# A nanobody interface on a TfoX C-terminal domain

The target was a bacterial TfoX C-terminal domain-containing protein, and the sequence used may be just one domain of it. The site was a largely helical surface with adjoining loops, where exposed hydrophobic side chains lay among charged and polar ones. The binder was a 126-residue nanobody (VHH).

Target sequence: MKQNRKLIELRNIGKKIAVRLNEVGIFSENELRVIGPAEAHRMIKKKYANEVLPVCYYLYSFEGALKDKHWNEIDENRKRELRNQIS

Starting nanobody: QVQLVESGGGLVQPGGSLRLSCAASGSISKILLMGWYRQAPGKQRELVAHIYSDGEIYYADSVKGRFTISRDNAKNTVYLQMNSLKPEDTAVYYCNEITRRPGESSYGTGPTRLSWGQGTQVTVSS

Modelled complex:
Amino acid sequence: MKQNRKLIELRNIGKKIAVRLNEVGIFSENELRVIGPAEAHRMIKKKYANEVLPVCYYLYSFEGALKDKHWNEIDENRKRELRNQIS
Amino acid sequence: QVQLVESGGGLVQPGGSLRLSCAASGSISKILLMGWYRQAPGKQRELVAHIYSDGEIYYADSVKGRFTISRDNAKNTVYLQMNSLKPEDTAVYYCNEITRRPGESSYGTGPTRLSWGQGTQVTVSS
Repeated sequence: MKQNRKLIELRNIGKKIAVRLNEVGIFSENELRVIGPAEAHRMIKKKYANEVLPVCYYLYSFEGALKDKHWNEIDENRKRELRNQIS
Repeated sequence: QVQLVESGGGLVQPGGSLRLSCAASGSISKILLMGWYRQAPGKQRELVAHIYSDGEIYYADSVKGRFTISRDNAKNTVYLQMNSLKPEDTAVYYCNEITRRPGESSYGTGPTRLSWGQGTQVTVSS
């Protein structure tokens, strides 16, 4: 089923993060799902190259948002997998 | 490398129709998702419709039954047929495209690219 909630309605996604997703051209859950957590993180990091982007507020939060889980509930093996995708 | 060009916008009376086109050029990548968005003055850009590579379609509630998204794969073109237009449909309409670049070894996890067009103005006014 193709559900398309507003970004701010997704778990883990607050106003700041939703704005940053918008700034890189991502405006919907469907787009975030197709682009994927790692590429979304890289797109924001490219725009904010001089800022430290904590993986828990970006990478893991995007994964959790798409799976309806709080970011700290993501399995450690999956977290490692995600980190490898952005290194 | 992918360029998207929207066309077909214009001025139309309430109840009228317009057909928007968005032509993609320069792409060899696999198309995953194509879509239409709109942005009215002073408002945030909002999703109108998506069409996925498998043909599945999503419409925003505000346009269901009035707008139809379709694509012509041979021309790499996506269309938006807009019927029963209302003043609230007035906006700049943008198309976008998400593609996957060649070279991915793992299924479904390769790099993606998001591309946007420059927009076309639709004005619905009596």

Residues are numbered sequentially along each chain, not by an antibody scheme. All structures and effects on binding here were computed from predicted models of the interface, not measured. Each step edited the working design, the best found up to that point, and was compared with it.

## CDR2 and the base of CDR3

Step 1 changed the binder's Tyr52 to Phe and Asn96 to Gln. Tyr52, in CDR2, had rested against the target's Lys2, Asn30 and Val34 and hydrogen-bonded to Asn30, while Asn96, in CDR3, had hydrogen-bonded to target Glu31. The variant was expected to be about as strong a binder, and the working design stayed unchanged. Phe52 kept the packing without the hydrogen bond, and Gln96 still bonded to Glu31. Binder His50 gained bonds to Asn30 and Glu31, perhaps offsetting contacts lost at binder positions 112, 114 and 116.

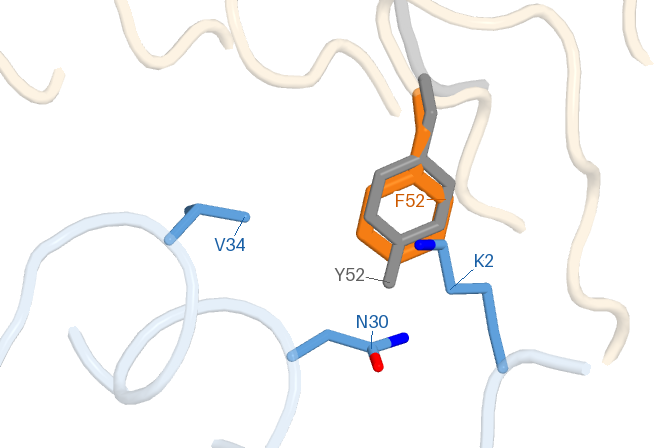
Tyr52 to Phe, with the old side chain in gray, the new one in orange and target residues Lys2, Asn30 and Val34 in blue. Dashes in these pictures mark polar contacts in a single prediction; the text counts only contacts that most of the models share.

## CDR3 beside Gly25 and Ile35

Step 2 paired two CDR3 edits, Thr112 to Val and Leu114 to Arg. Thr112 had leaned on target Ile35 and hydrogen-bonded to its backbone, and Leu114 had lain against target Gly25 and Met43. The result was expected to be a weaker binder and was dropped. It could not be placed reliably on the target. A charge on that nonpolar patch was a plausible cause, though this step did not separate the edits.

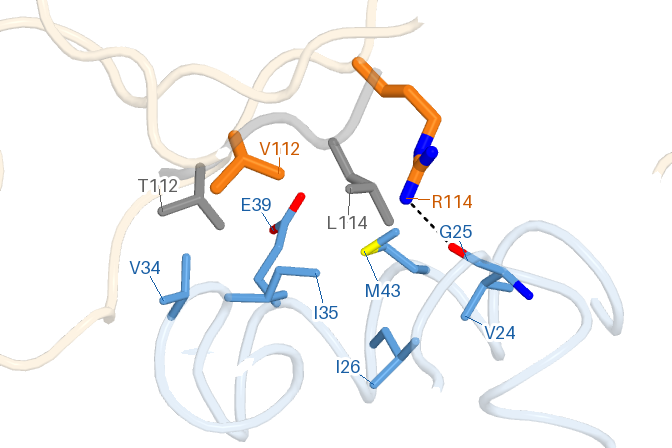
Leu114 to Arg and Thr112 to Val, near target Gly25, Ile35, Glu39 and Met43.

Step 3 changed binder Leu114 to Ala, shortening the side chain that had covered Gly25 and Met43. A much weaker binder was expected, and no dependable pose emerged. Glycine leaves room on a surface for a partner's side chain, and alanine was probably too short to fill it.

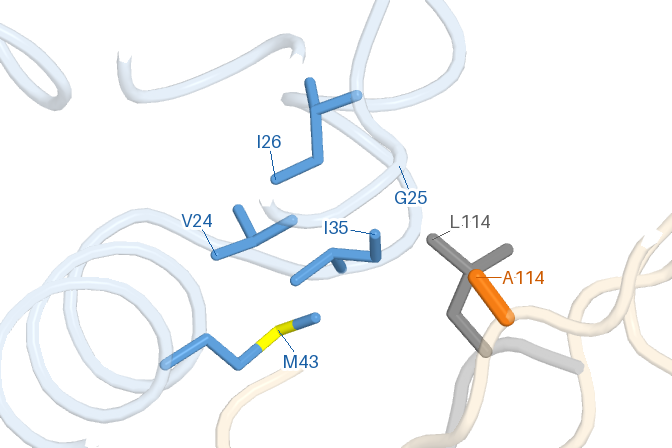
Leu114 to Ala, beside target Val24, Gly25, Ile35 and Met43.

Step 4 changed binder Thr112 to Tyr, at the contact with Ile35 and its backbone. This variant was also expected to be a far weaker binder. Its placement was uncertain, but the large ring may not have fitted where a compact, branched residue had sat.

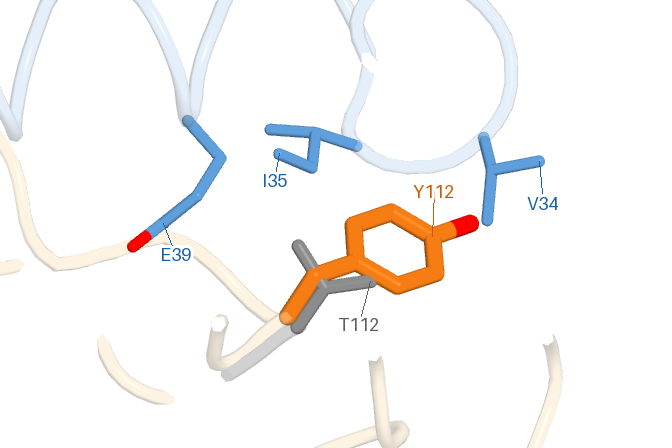
Thr112 to Tyr, laid onto the earlier pose beside target Val34, Ile35 and Glu39.

## CDR1, CDR2 and CDR3 around Val34

Step 5 changed Leu33 to Asn in CDR1, where the leucine had pressed against target Glu31 and Val34. The expectation was a much weaker binder, so Leu33 stayed. No trustworthy pose was found. Asparagine is close to leucine in size but polar, which suggested that nonpolar packing mattered here.

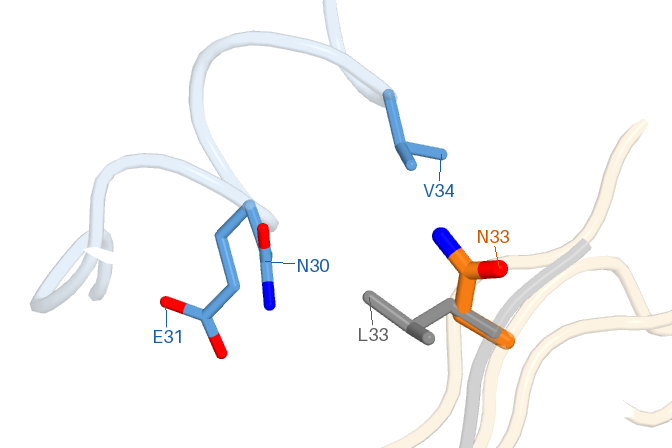
Leu33 to Asn, laid onto the earlier pose near target Asn30, Glu31 and Val34.

Step 6 combined the binder edits Tyr52 to Leu and Thr112 to Val. The tyrosine had touched Lys2, Asn30 and Val34, and the threonine Ile35, each contributing a hydrogen bond. The pair was expected to make a stronger binder and became the working design. Leu52 touched only Asn30, while Val112 lay against Ile35 and target Glu39. Both hydrogen bonds were gone, as were Leu114's contact with Met43 and the bond from binder Trp116 to Gly25. Valine, shaped like threonine but nonpolar, may have suited Ile35 better, although neither edit was tested alone.

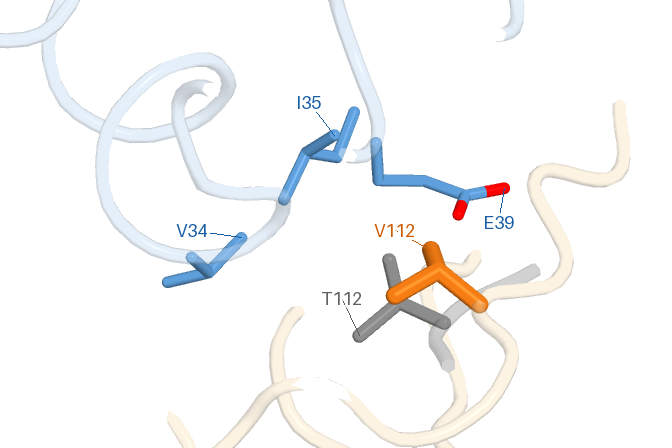
Thr112 to Val, next to target Val34, Ile35 and Glu39.

## CDR3 from Gly25 to the C-terminal helix

Step 7 changed binder Leu114 to Met, at a point when the leucine touched only Gly25. The variant was expected to be a stronger binder, and Met114 was carried forward. It too touched Gly25, and some binder contacts with Asn30 and Glu31 disappeared, so the contacts did not explain the gain. A flexible, unbranched side chain may simply have settled more easily there.

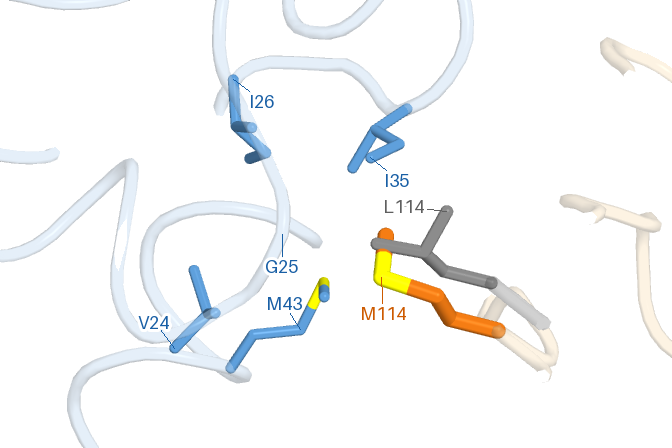
Leu114 to Met, beside target Val24, Gly25, Ile35 and Met43.

Step 8 changed Gly108 to Thr and Thr109 to Gly in CDR3. Gly108 had made no lasting contact, whereas Thr109 had touched target Gln85 and hydrogen-bonded through its backbone to target Arg42. Together the edits were expected to give a stronger binder, and both joined the working design. Thr108 only grazed Gln85, and Gly109 kept the bond to Arg42. Elsewhere, binder Arg100 gained a bond to the backbone of Ile35, and binder Tyr107 settled against target Arg78 and bonded to it through its own backbone. Moving the glycine probably let the loop lie differently, helping its neighbours reach the target.

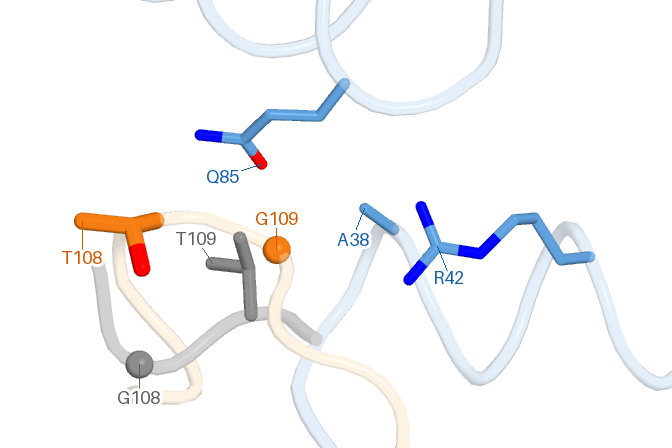
Gly108 to Thr and Thr109 to Gly, near target Ala38, Arg42 and Gln85.

Step 9 changed binder Met114 to Trp. By then the methionine reached both Gly25 and Met43. The variant was expected to be a far weaker binder and was set aside. Trp114 touched both and added Ile35, but contacts were lost between binder Leu33 and Glu31, binder Arg45 and target Phe27, and His50 and Asn30. The rigid ring probably gained its local contact by shifting the rest of the nanobody.

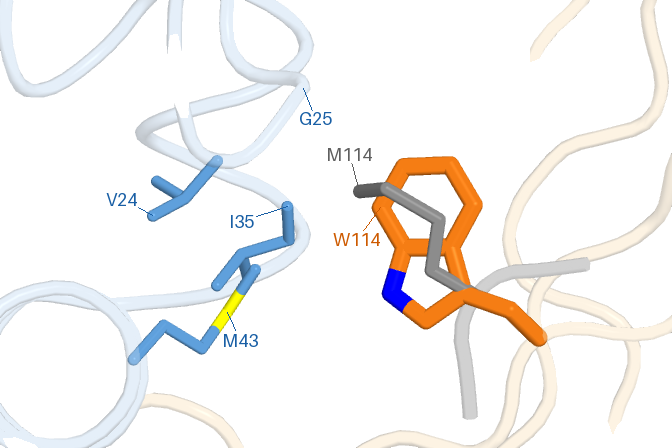
Met114 to Trp, among target Val24, Gly25, Ile35 and Met43.

## The Asn30 and Glu31 face and the CDR3 loop

Step 10 changed binder Leu52 to Thr, where leucine had rested on Asn30. A weaker binder was expected, and Leu52 remained. Thr52 still touched Asn30, binder Leu47 reached Phe27, and binder Asp61 formed a salt bridge with target Lys6. These contacts did not account for the decline, though threonine may have covered less surface than leucine or the aromatic residues.

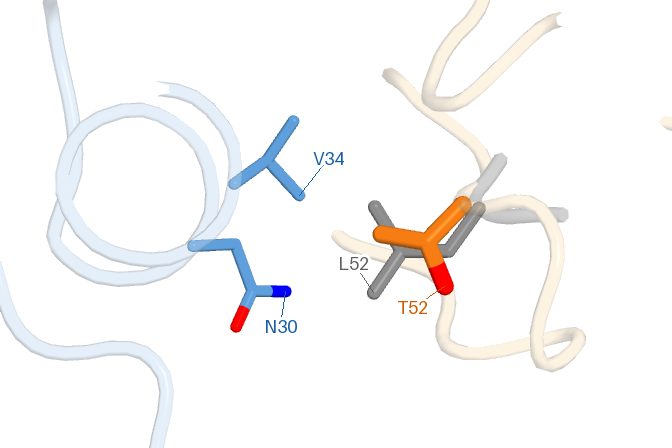
Leu52 to Thr, beside target Asn30 and Val34.

Step 11 joined the binder edits Leu33 to Asn and Gly109 to Glu. Leu33 had been touching Glu31, and Gly109's backbone had bonded to Arg42. The combination was expected to be a much weaker binder and had no reliable pose. Asn33 had already been damaging alone, so little could be inferred about Glu109.

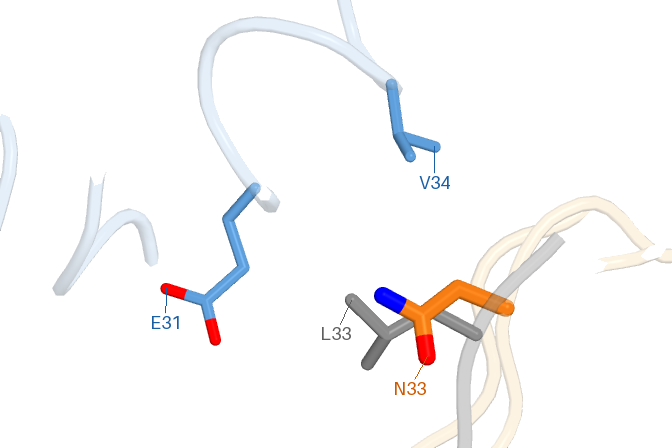
Leu33 to Asn, near target Glu31 and Val34.

Step 12 changed Arg101 to Pro and Met114 to Arg, both in CDR3. Arg101 had had no regular partner, while Met114 had covered Gly25 and Met43. The expected outcome was a far weaker binder. Pro101 stayed clear of the target. Arg114 touched Gly25, bonded to its backbone and formed a salt bridge with Glu31, but left Met43. His50 lost its bond to Glu31, and Arg45 left Phe27. Arginine may have competed for Glu31 while abandoning nonpolar packing, though proline could also have distorted the loop.

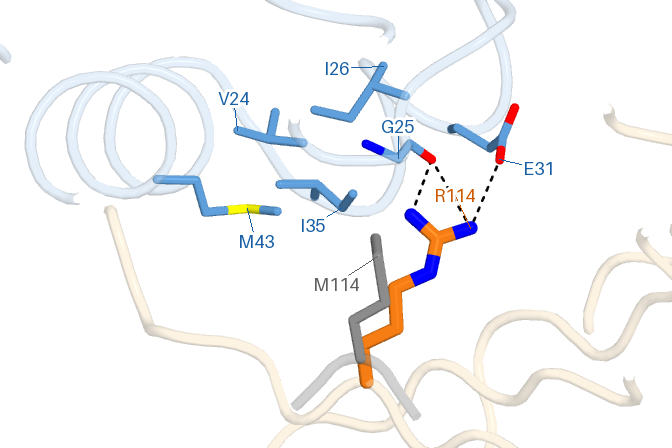
Met114 to Arg, with target Gly25, Glu31, Ile35 and Met43.

Step 13 made the CDR3 edits Ile98 to Leu and Tyr107 to Glu. Ile98 had sat against Ile35, and Tyr107 had lain on Arg78 with backbone bonds to Arg78 and Gln85. This was expected to be a weaker binder and was not kept. Leu98 still touched Ile35, and Glu107 kept the backbone bonds while exchanging packing for a salt bridge to Arg78. An exposed charge pair may have been worth less than a ring against arginine, or leucine's different branching may have been responsible.

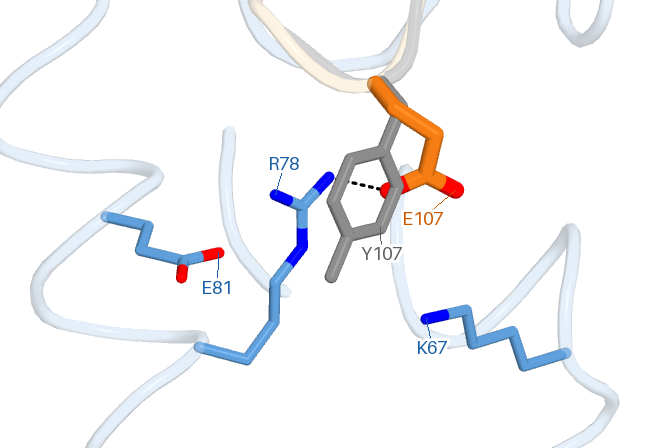
Tyr107 to Glu, near target Lys67, Arg78 and Glu81.

Step 14 combined the binder edits Leu33 to Asn and Gly109 to Arg, at the contacts with Glu31 and Arg42 respectively. A far weaker binder was expected, with no credible placement on the target. Arg109 might have been repelled by Arg42, but Asn33 alone could have explained the result.

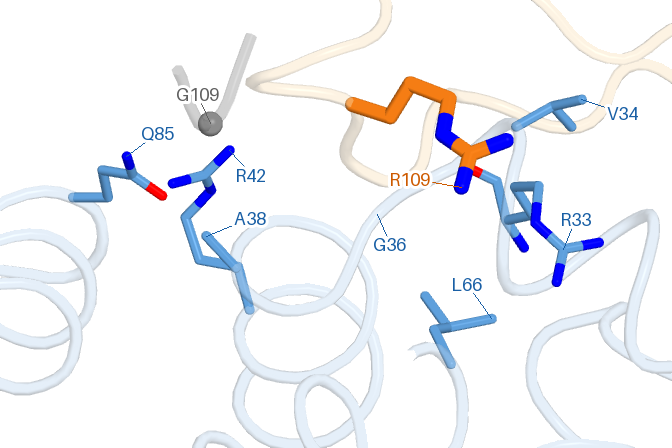
Gly109 to Arg, laid onto the earlier pose near target Arg33, Ala38, Arg42 and Gln85.

## The N-terminal edge and the CDR3 loop

Step 15 changed Tyr58 to Lys in CDR2, where the ring had rested on target Asn4. The variant was expected to be a weaker binder, so Tyr58 stayed. Lys58 touched Asn4 and bonded to the backbone of Lys2, while His50 gained a bond to Asn4 and lost the one to Glu31. That trade may have been unfavorable, as may a positive charge beside Lys2.

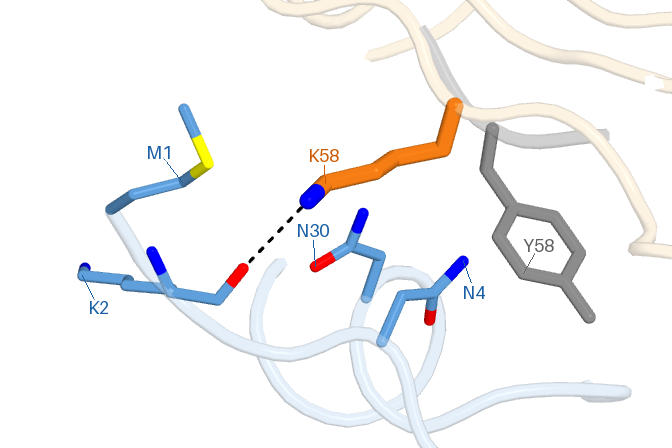
Tyr58 to Lys, beside target Met1, Lys2, Asn4 and Asn30.

Step 16 changed binder Gly109 to Phe and Met114 to Ala. The glycine had bonded to Arg42, and the methionine had lain on Gly25 and Met43. The pair was expected to be a much weaker binder. Phe109 made no lasting contact, and Ala114 only brushed target Val24 and Gly25. Arg45 left Phe27, Leu52 left Asn30, and Arg100 lost a bond to Val34's backbone. The short alanine was a likely cause, as in step 3, and phenylalanine may also have disturbed the loop.

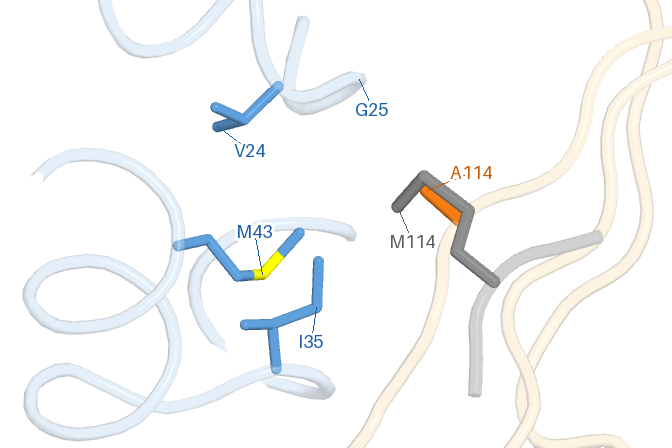
Met114 to Ala, near target Val24, Gly25, Ile35 and Met43.

Step 17 changed Glu104 to Ala, at a CDR3 position with no consistent target contact. The edit was expected to yield a weaker binder and was discarded. Ala104 made no steady contact either, yet the Arg100 and Tyr107 interactions gained in step 8 vanished. Glu104 may therefore have helped hold the loop in shape.

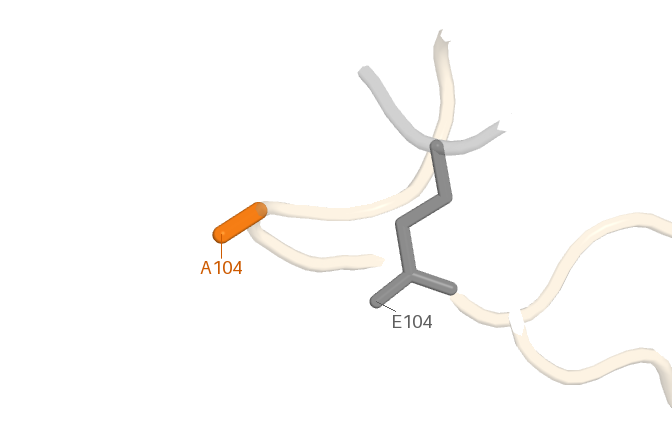
Glu104 to Ala, with the old binder laid onto the new pose and no target residue close enough to draw.

Step 18 changed binder Tyr58 to Trp and Arg100 to Gln. Tyr58 had touched Asn4, and Arg100 had bonded to the backbone of Val34 and Ile35. A far weaker binder was expected. Trp58 stayed on Asn4 and added a bond to its backbone, but Gln100 lost touch with the target, and Tyr107 came away from Arg78 and Gln85. Losing arginine's long reach to the backbone carbonyls probably released the loop, though the edits were not separated.

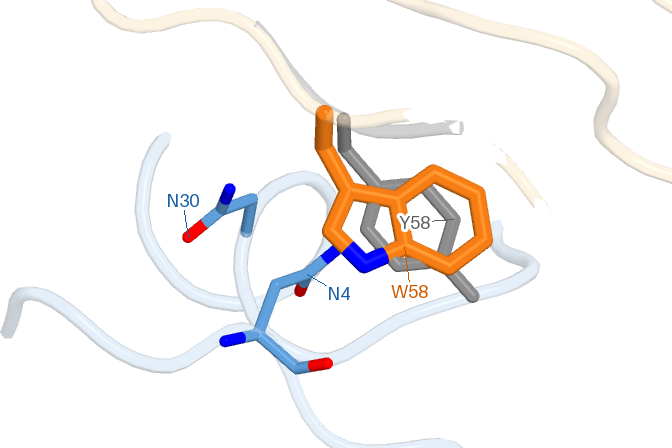
Tyr58 to Trp, beside target Asn4 and Asn30.

## The whole interface

The best design was the one reached in step 8, carrying Tyr52 to Leu, Gly108 to Thr, Thr109 to Gly, Thr112 to Val and Leu114 to Met. It was expected to be a far stronger binder than the starting nanobody, and its interface was modelled with confidence.

Final nanobody: QVQLVESGGGLVQPGGSLRLSCAASGSISKILLMGWYRQAPGKQRELVAHILSDGEIYYADSVKGRFTISRDNAKNTVYLQMNSLKPEDTAVYYCNEITRRPGESSYTGGPVRMSWGQGTQVTVSS

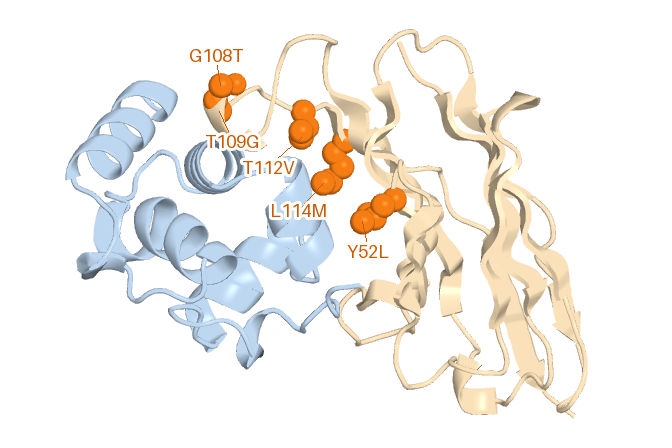
The final complex, with the target in pale blue, the binder in pale orange and side chains that differ from the start as orange spheres.

## What the predictions favored

The predictions favored medium-sized nonpolar side chains over the target's Gly25, Ile35 and Met43. Binder position 114 did best with methionine, followed by leucine, while alanine, tryptophan and variants containing arginine fared poorly. Position 112 suited a compact residue such as valine, with Ile98 sharing the contact on Ile35.

Around target Asn30 and Glu31, the preferred design had leucines at binder positions 33 and 52, with His50 and Tyr37 supplying hydrogen bonds. Tyr58 lay on Asn4, Leu32 on Val34, and framework residues Tyr37, Arg45 and Trp116 on Phe27, although the framework residues and Leu32 and His50 were never edited.

In CDR3, the models favored keeping Arg100 for the backbone of Val34 and Ile35, Tyr107 against Arg78, the Thr108 and Gly109 pair near Arg42, and Glu104 despite its lack of target contacts. They argued against asparagine at 33, threonine at 52, lysine at 58 and tyrosine at 112, and against adding a salt bridge or hydrogen bond at the cost of existing packing or loop contacts.